Nanobody design against a HicB family antitoxin

The target was a type II toxin-antitoxin system HicB family antitoxin from the Terrabacteria group.

Target sequence: MKDYHINVFWSDEDRCYIADIPDLKHCSARGETAESAVREVTVAKNLWIEAAREVGKPVPRPRYKPLIYQLGR

Starting nanobody, numbered sequentially: QVQLQESGGGLVQAGGSLRLSCTVSGRTDDKPLIGWFRQAAGKGREFVAAMLESYGFTYHTDSVKGRFTISKDSAKNTMYLQMNSLKPEDTAVYYCAHTVIRKDKNPEEKFTNWGQGTQVTVSS

A model of the two together, with the target as the first chain:
Amino acid sequence: MKDYHINVFWSDEDRCYIADIPDLKHCSARGETAESAVREVTVAKNLWIEAAREVGKPVPRPRYKPLIYQLGR
Amino acid sequence: QVQLQESGGGLVQAGGSLRLSCTVSGRTDDKPLIGWFRQAAGKGREFVAAMLESYGFTYHTDSVKGRFTISKDSAKNTMYLQMNSLKPEDTAVYYCAHTVIRKDKNPEEKFTNWGQGTQVTVSS
């Protein structure tokens, strides 16, 4: 069973954590902590998917994997 | 309690552009999904484009992708549909519509609030 990859990082420009889901176009969220950014992007993910379904657009499958994970060491 | 009013429709030659406006009024505490639909004479209503406003997620039907752009002006509570490279098959009444996303929504109630529609006619 696959799930969507989440990137989490600190943004100096925004002075907050950013969580981003590469498989879902523009699906990102901000948080004061890394944990809260992941919580917020999970809410955003669910809304992204439900809105796509509401309007009959296909939901992209989870496909993204970080390069280092795929190449090993 | 969301009210929607469309404007900006009209007659335009093929290849031309038109910008539709949807003014949204009423209080909302939800994450609204606001969309544009169209209905050509003798056909069913079809999805054109939508935005989940708080997150800026946008969705376009394939036939308008790259030609139509949905956007918002938060200062004016207005949603826009910029329609470029218009074709005669884009001729329709365009409706602005609103729904909210919730998991226990009745399957029959996709979009619950609709504007009165604005006619777009694209001549060849």

All structures and effects on binding here were computed predictions, and none was measured.

The first variant carried L52Y and K110N. Binder Leu52, in CDR2, had packed against target Leu47, while Lys110 in CDR3 only grazed target Glu54. Predicted binding was weaker, and the starting design was kept. The variant had no reliable pose, though tyrosine may have been too bulky beside Leu47.

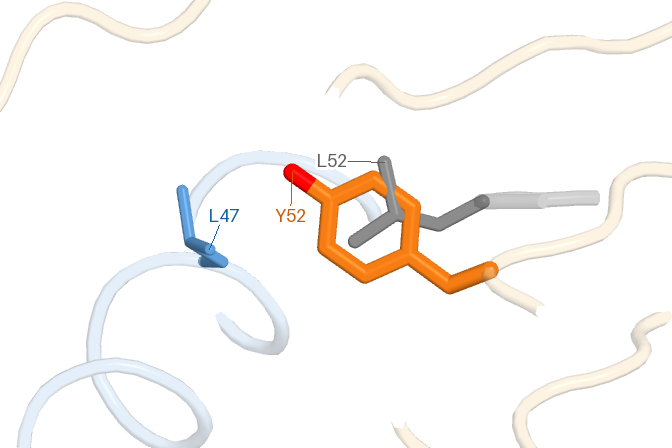
L52Y beside target Leu47, with the old side chain gray, the new one orange and target residues blue. Throughout, dashed lines are the polar contacts of just the one model drawn; the discussion ignores those that don't recur across predictions.

Next came F57Y, Y59R and K110D. In CDR2, Phe57 had lain against target His26, Cys27, Ala44 and Trp48. Tyr59 had hydrogen-bonded to the backbone of target Trp48 and packed against Trp48, Ala51, Ala52 and Val55. Computed binding went down sharply, leaving no trustworthy pose. Arginine was probably a poor substitute for a ring on that hydrophobic helix face.

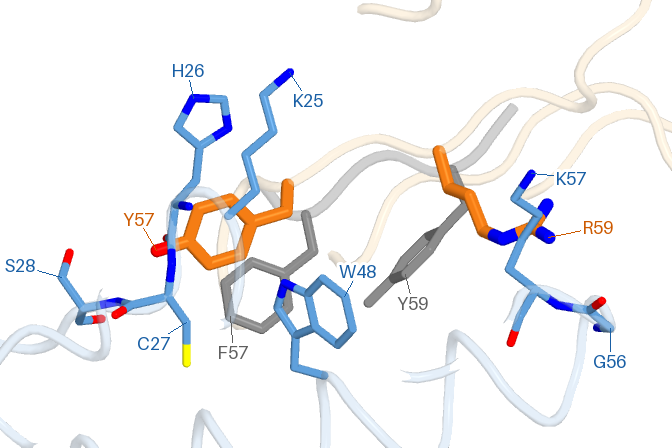
Y59R and F57Y overlaid on the earlier pose, near target His26, Trp48 and Lys57.

Another variant combined L33F, L52M, F57W and Y59R, changing the same CDR2 region along with CDR1 Leu33, which had touched target Ala51 and Glu54. Predicted binding was much weaker. The placement was uncertain, and either crowding by larger side chains or the loss of Tyr59 could have been responsible.

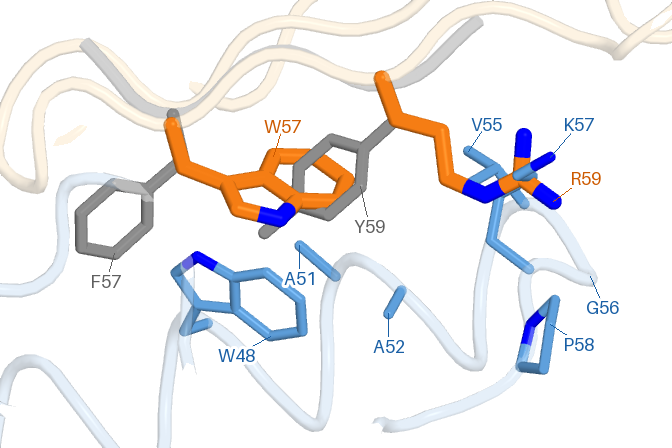
F57W and Y59R overlaid on the earlier pose, near target Trp48, Ala52 and Val55.

Y55F, F57W and F111I were tried together. Besides Phe57, they replaced CDR2 Tyr55, which had rested on target Ala44 and Leu47, and CDR3 Phe111, which had met target Val55. Computed binding fell steeply. All three positions still held hydrophobic residues, so shape may have mattered, but no dependable pose emerged.

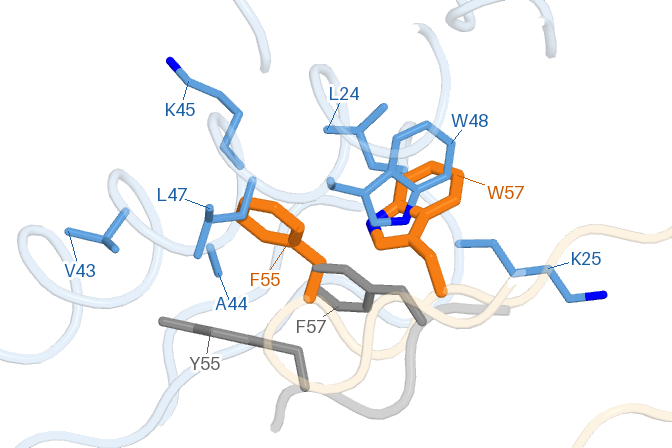
F57W and Y55F overlaid on the earlier pose, near target Ala44, Leu47 and Trp48.

L52Y, Y59V and K110R altered the binder's contacts with target Leu47, the Trp48 to Val55 stretch and Glu54, respectively. The result was far weaker predicted binding and an unresolved pose. Valine lacks both the reach and the hydroxyl of Tyr59, a plausible cause.

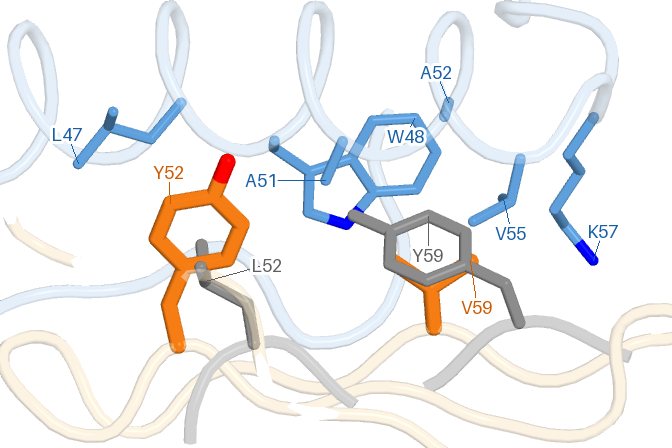
Y59V and L52Y with target Leu47, Trp48, Ala51 and Val55.

L52I, S54K and F57I all fell in CDR2. Leu52 had touched target Leu47, Ser54 had no steady partner, and Phe57 had spanned target His26, Cys27, Ala44 and Trp48. Computed binding went up, making this the best design so far. Ile52 reached target Ala51 as well as Leu47, Lys54 formed a salt bridge with target Glu40, and Ile57 kept only Trp48. Binder Tyr55 gained packing and a hydrogen bond with Glu40, while framework Phe47 lost touch with target Lys57. The smaller residue at 57 may have let the loop settle toward Glu40, although no mutation was tested alone.

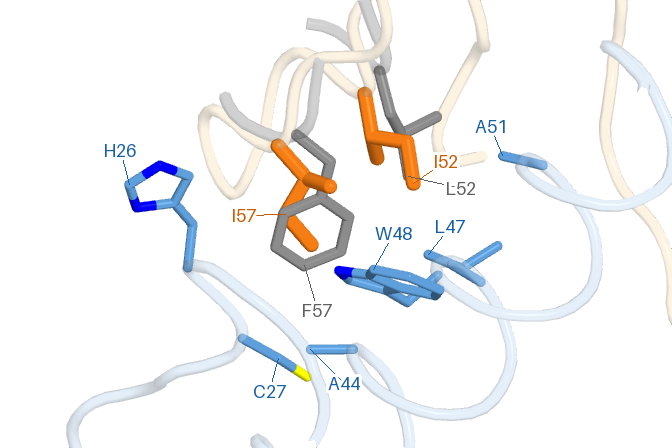
F57I and L52I with target His26, Leu47, Trp48 and Ala51.

On this new background came Y55A, Y59F and F111W. Tyr55 now lay along target Glu40, Val43, Ala44 and Leu47, Tyr59 also reached target Lys57, and Phe111 still met target Val55. Predicted binding was much weaker, with no settled pose. Removing the Tyr55 ring and the Tyr59 hydroxyl probably cost both packing and hydrogen bonds.

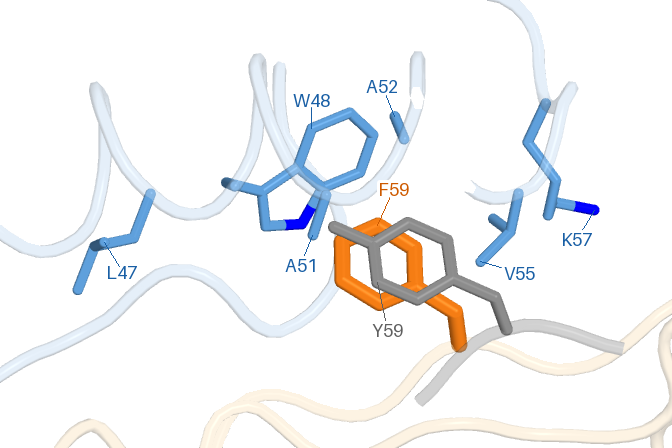
Y59F with target Trp48, Ala51, Ala52 and Val55.

K54F, I57V, Y59F and F111Y replaced the binder's salt bridge partner for target Glu40, its two residues on Trp48 and a contact with Val55. Computed binding dropped heavily. No pose was credible, but phenylalanine could have supplied neither the charge of Lys54 nor the hydroxyl of Tyr59.

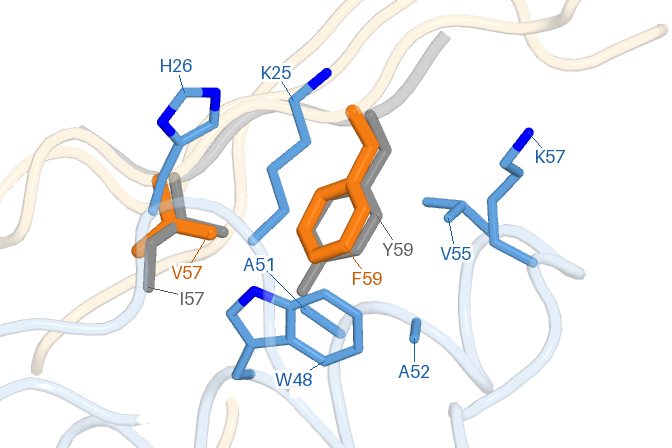
Y59F and I57V with target His26, Trp48 and Ala52.

Y55W was then paired with R102H. Tyr55 had hydrogen-bonded to target Glu40, whereas CDR3 Arg102 only brushed target Glu50. Predicted binding was far weaker and the placement doubtful. Since Tyr55 had been more closely engaged, a poor fit for the larger tryptophan seemed the likelier explanation.

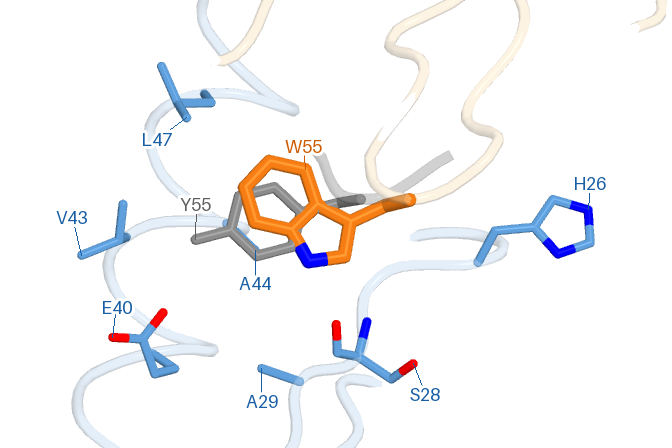
Y55W with target Glu40, Val43, Ala44 and Leu47.

The following variant had I57W, Y59A and E109H. Ile57 and Tyr59 had shared target Trp48, and CDR3 Glu109 had lightly touched target Glu54. Computed binding went down by a wide margin, without a reliable pose. Tryptophan at 57 apparently could not make up for the ring removed at 59.

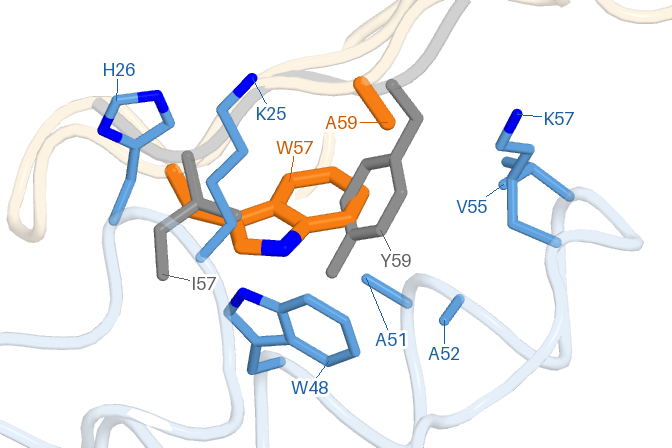
Y59A and I57W with target His26, Trp48 and Val55.

K31R, I34M, I101L and N106P changed CDR1 and CDR3. Lys31 had packed on target Val43 and Leu47, and Ile101 on target Leu47 and Glu50; Ile34 and Asn106 had no steady contacts. Predicted binding was essentially unchanged, and the variant was not kept. Leu101 added target Ala51 and binder Phe47 regained target Lys57, but Arg31 found no lasting partner, so gains and losses may have cancelled.

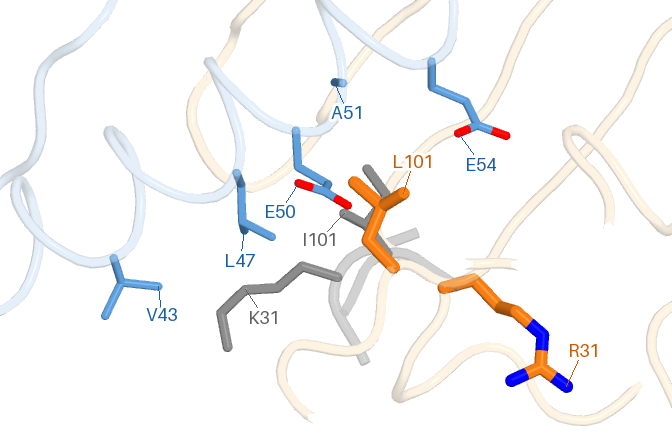
I101L and K31R with target Val43, Leu47, Glu50 and Ala51.

L33M, Y55F and Y59N followed. Leu33 had touched target Ala51 and Glu54, and the tyrosines had hydrogen-bonded to target Glu40 and Trp48. Computed binding fell a long way. The pose was uncertain, but phenylalanine could not have kept the Glu40 bond, and asparagine offered little hydrophobic surface.

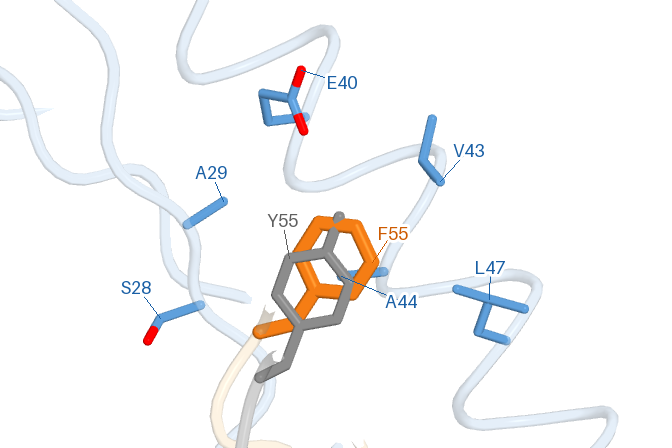
Y55F with target Ala29, Glu40, Ala44 and Leu47.

T99I and E109Q both lay in CDR3, where Thr99 had no steady contact and Glu109 had grazed target Glu54. Predicted binding was stronger, and this became the best design so far. Ile99 just reached target Glu54 and Val55, Gln109 had no regular partner, and binder Phe111 lost its packing on Val55. These contacts explained little. Removing a negative charge near Glu54 may have helped, as may the more hydrophobic residue at 99.

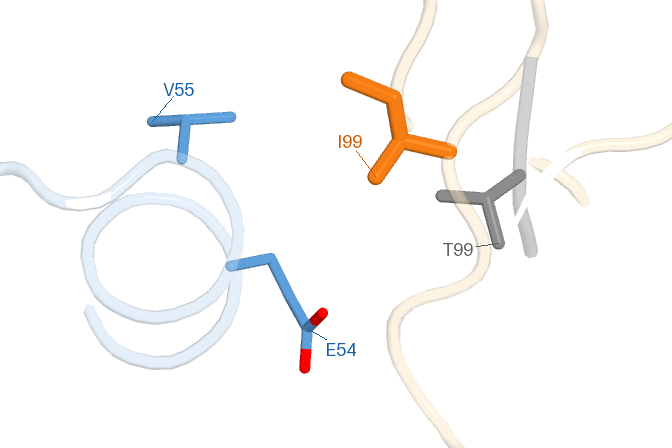
T99I with target Glu54 and Val55.

That design then received P32Q, L33M, I57L and Y59G. In CDR1, Pro32 had touched target Leu47 and Leu33 target Ala51. Ile57 had met target Cys27 and Trp48, with Tyr59 also on Trp48. Computed binding went down sharply, and no dependable pose remained. Glycine removed the whole Tyr59 side chain, probably the most damaging change.

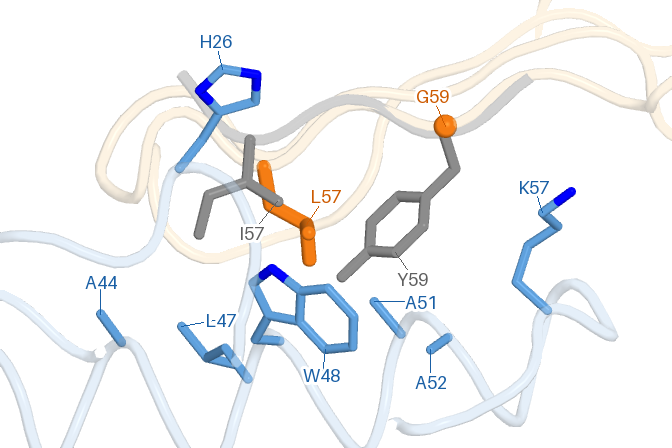
Y59G and I57L overlaid on the earlier pose, near target His26, Trp48 and Ala52.

Y55R and Y59M replaced only the tyrosines bonded to target Glu40 and Trp48. Predicted binding was much weaker, with the placement unresolved. Arginine can pair with glutamate and methionine is hydrophobic, but these flexible chains seemingly could not stand in for both flat rings.

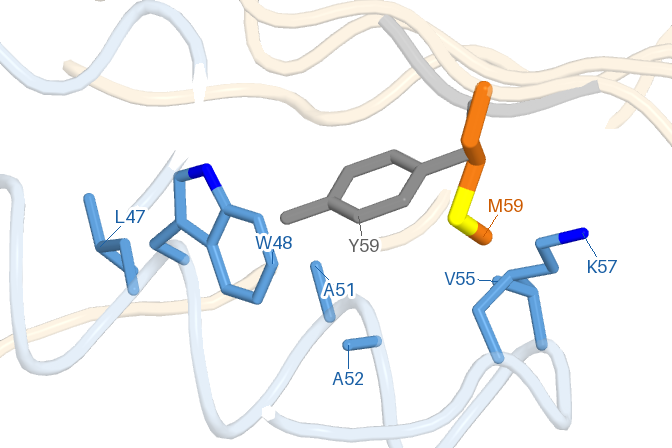
Y59M overlaid on the earlier pose, near target Trp48, Ala51 and Val55.

K31R and I101L returned, now with P32S and E108G. At this stage Lys31 and Glu108 had no steady contacts, Pro32 touched target Leu47, and Ile101 touched target Glu50 and Ala51. Computed binding went up, giving a new best design so far. Arg31 formed a salt bridge with target Glu40, while binder Lys54 lost its own. Arg31 and Leu101 both packed on target Leu47, and Ser32 and Gly108 had no steady partners. Elsewhere, the backbone of binder Arg102 hydrogen-bonded to target Glu50, Ile99 packed on target Glu54, and Phe47 met target Lys57. Because K31R and I101L had brought no net gain earlier, context probably mattered; losing the proline may have freed CDR1 to bring Arg31 to Glu40.

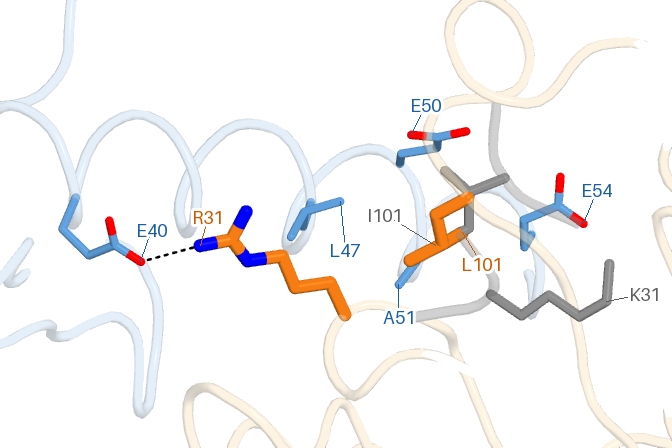
I101L and K31R with target Glu40, Leu47, Glu50 and Ala51.

R31F, K54R and L101N were made on that background. Arg31 had engaged target Glu40 and Leu47, Lys54 only skimmed Glu40, and Leu101 had covered target Leu47, Glu50 and Ala51. Predicted binding was weaker. Phe31 packed on target Val43 and Leu47, and Arg54 took over the Glu40 salt bridge, but Asn101 scarcely reached Glu50 and binder Arg102 lost its backbone bond. A small polar residue at 101 probably left the hydrophobic patch poorly covered.

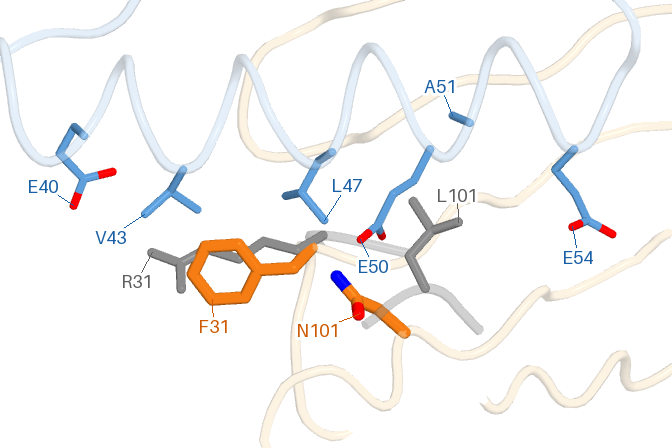
L101N and R31F with target Glu40, Leu47, Glu50 and Ala51.

The best design overall carried K31R, P32S, L52I, S54K, F57I, T99I, I101L, E108G and E109Q. It had a confidently modelled interface and far stronger predicted binding than the start.

Final sequence: QVQLQESGGGLVQAGGSLRLSCTVSGRTDDRSLIGWFRQAAGKGREFVAAMIEKYGITYHTDSVKGRFTISKDSAKNTMYLQMNSLKPEDTAVYYCAHIVLRKDKNPGQKFTNWGQGTQVTVSS

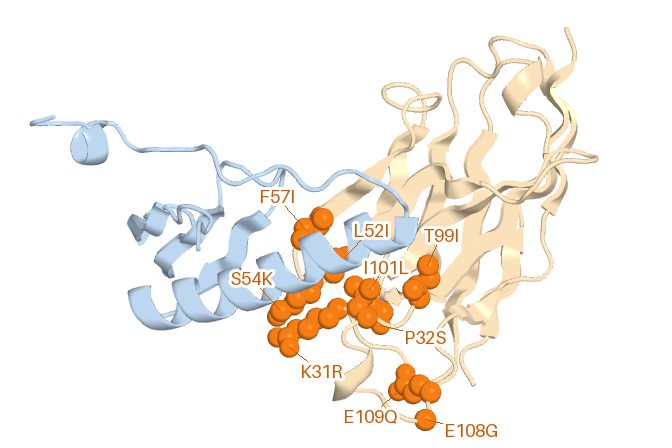
The final complex, with the target pale blue, the binder pale orange and side chains differing from the start as orange spheres.

The predictions favored covering the target's helix face from Glu40 to Val55. Binder Tyr55 and Tyr59 appeared central, each combining ring packing with a hydrogen bond, to target Glu40 and the Trp48 backbone respectively. Every variant replacing either had much weaker predicted binding, though always alongside other mutations. Around target Leu47, Trp48 and Ala51, the predictions favored medium-sized aliphatic side chains: binder Leu33, Ile52, Ile57 and Leu101, with Ile99 nearby on target Glu54.

At the edges they favored complementary charges, with binder Arg31 on target Glu40, Lys103 on target Glu54, and framework Asp62 on target Lys57, which the binder's His60 backbone also bonded. They argued, less firmly because mutations came in groups, against tyrosine at binder position 52, tryptophan at 57, a small polar residue at 101, and acidic CDR3 residues near the target's glutamates.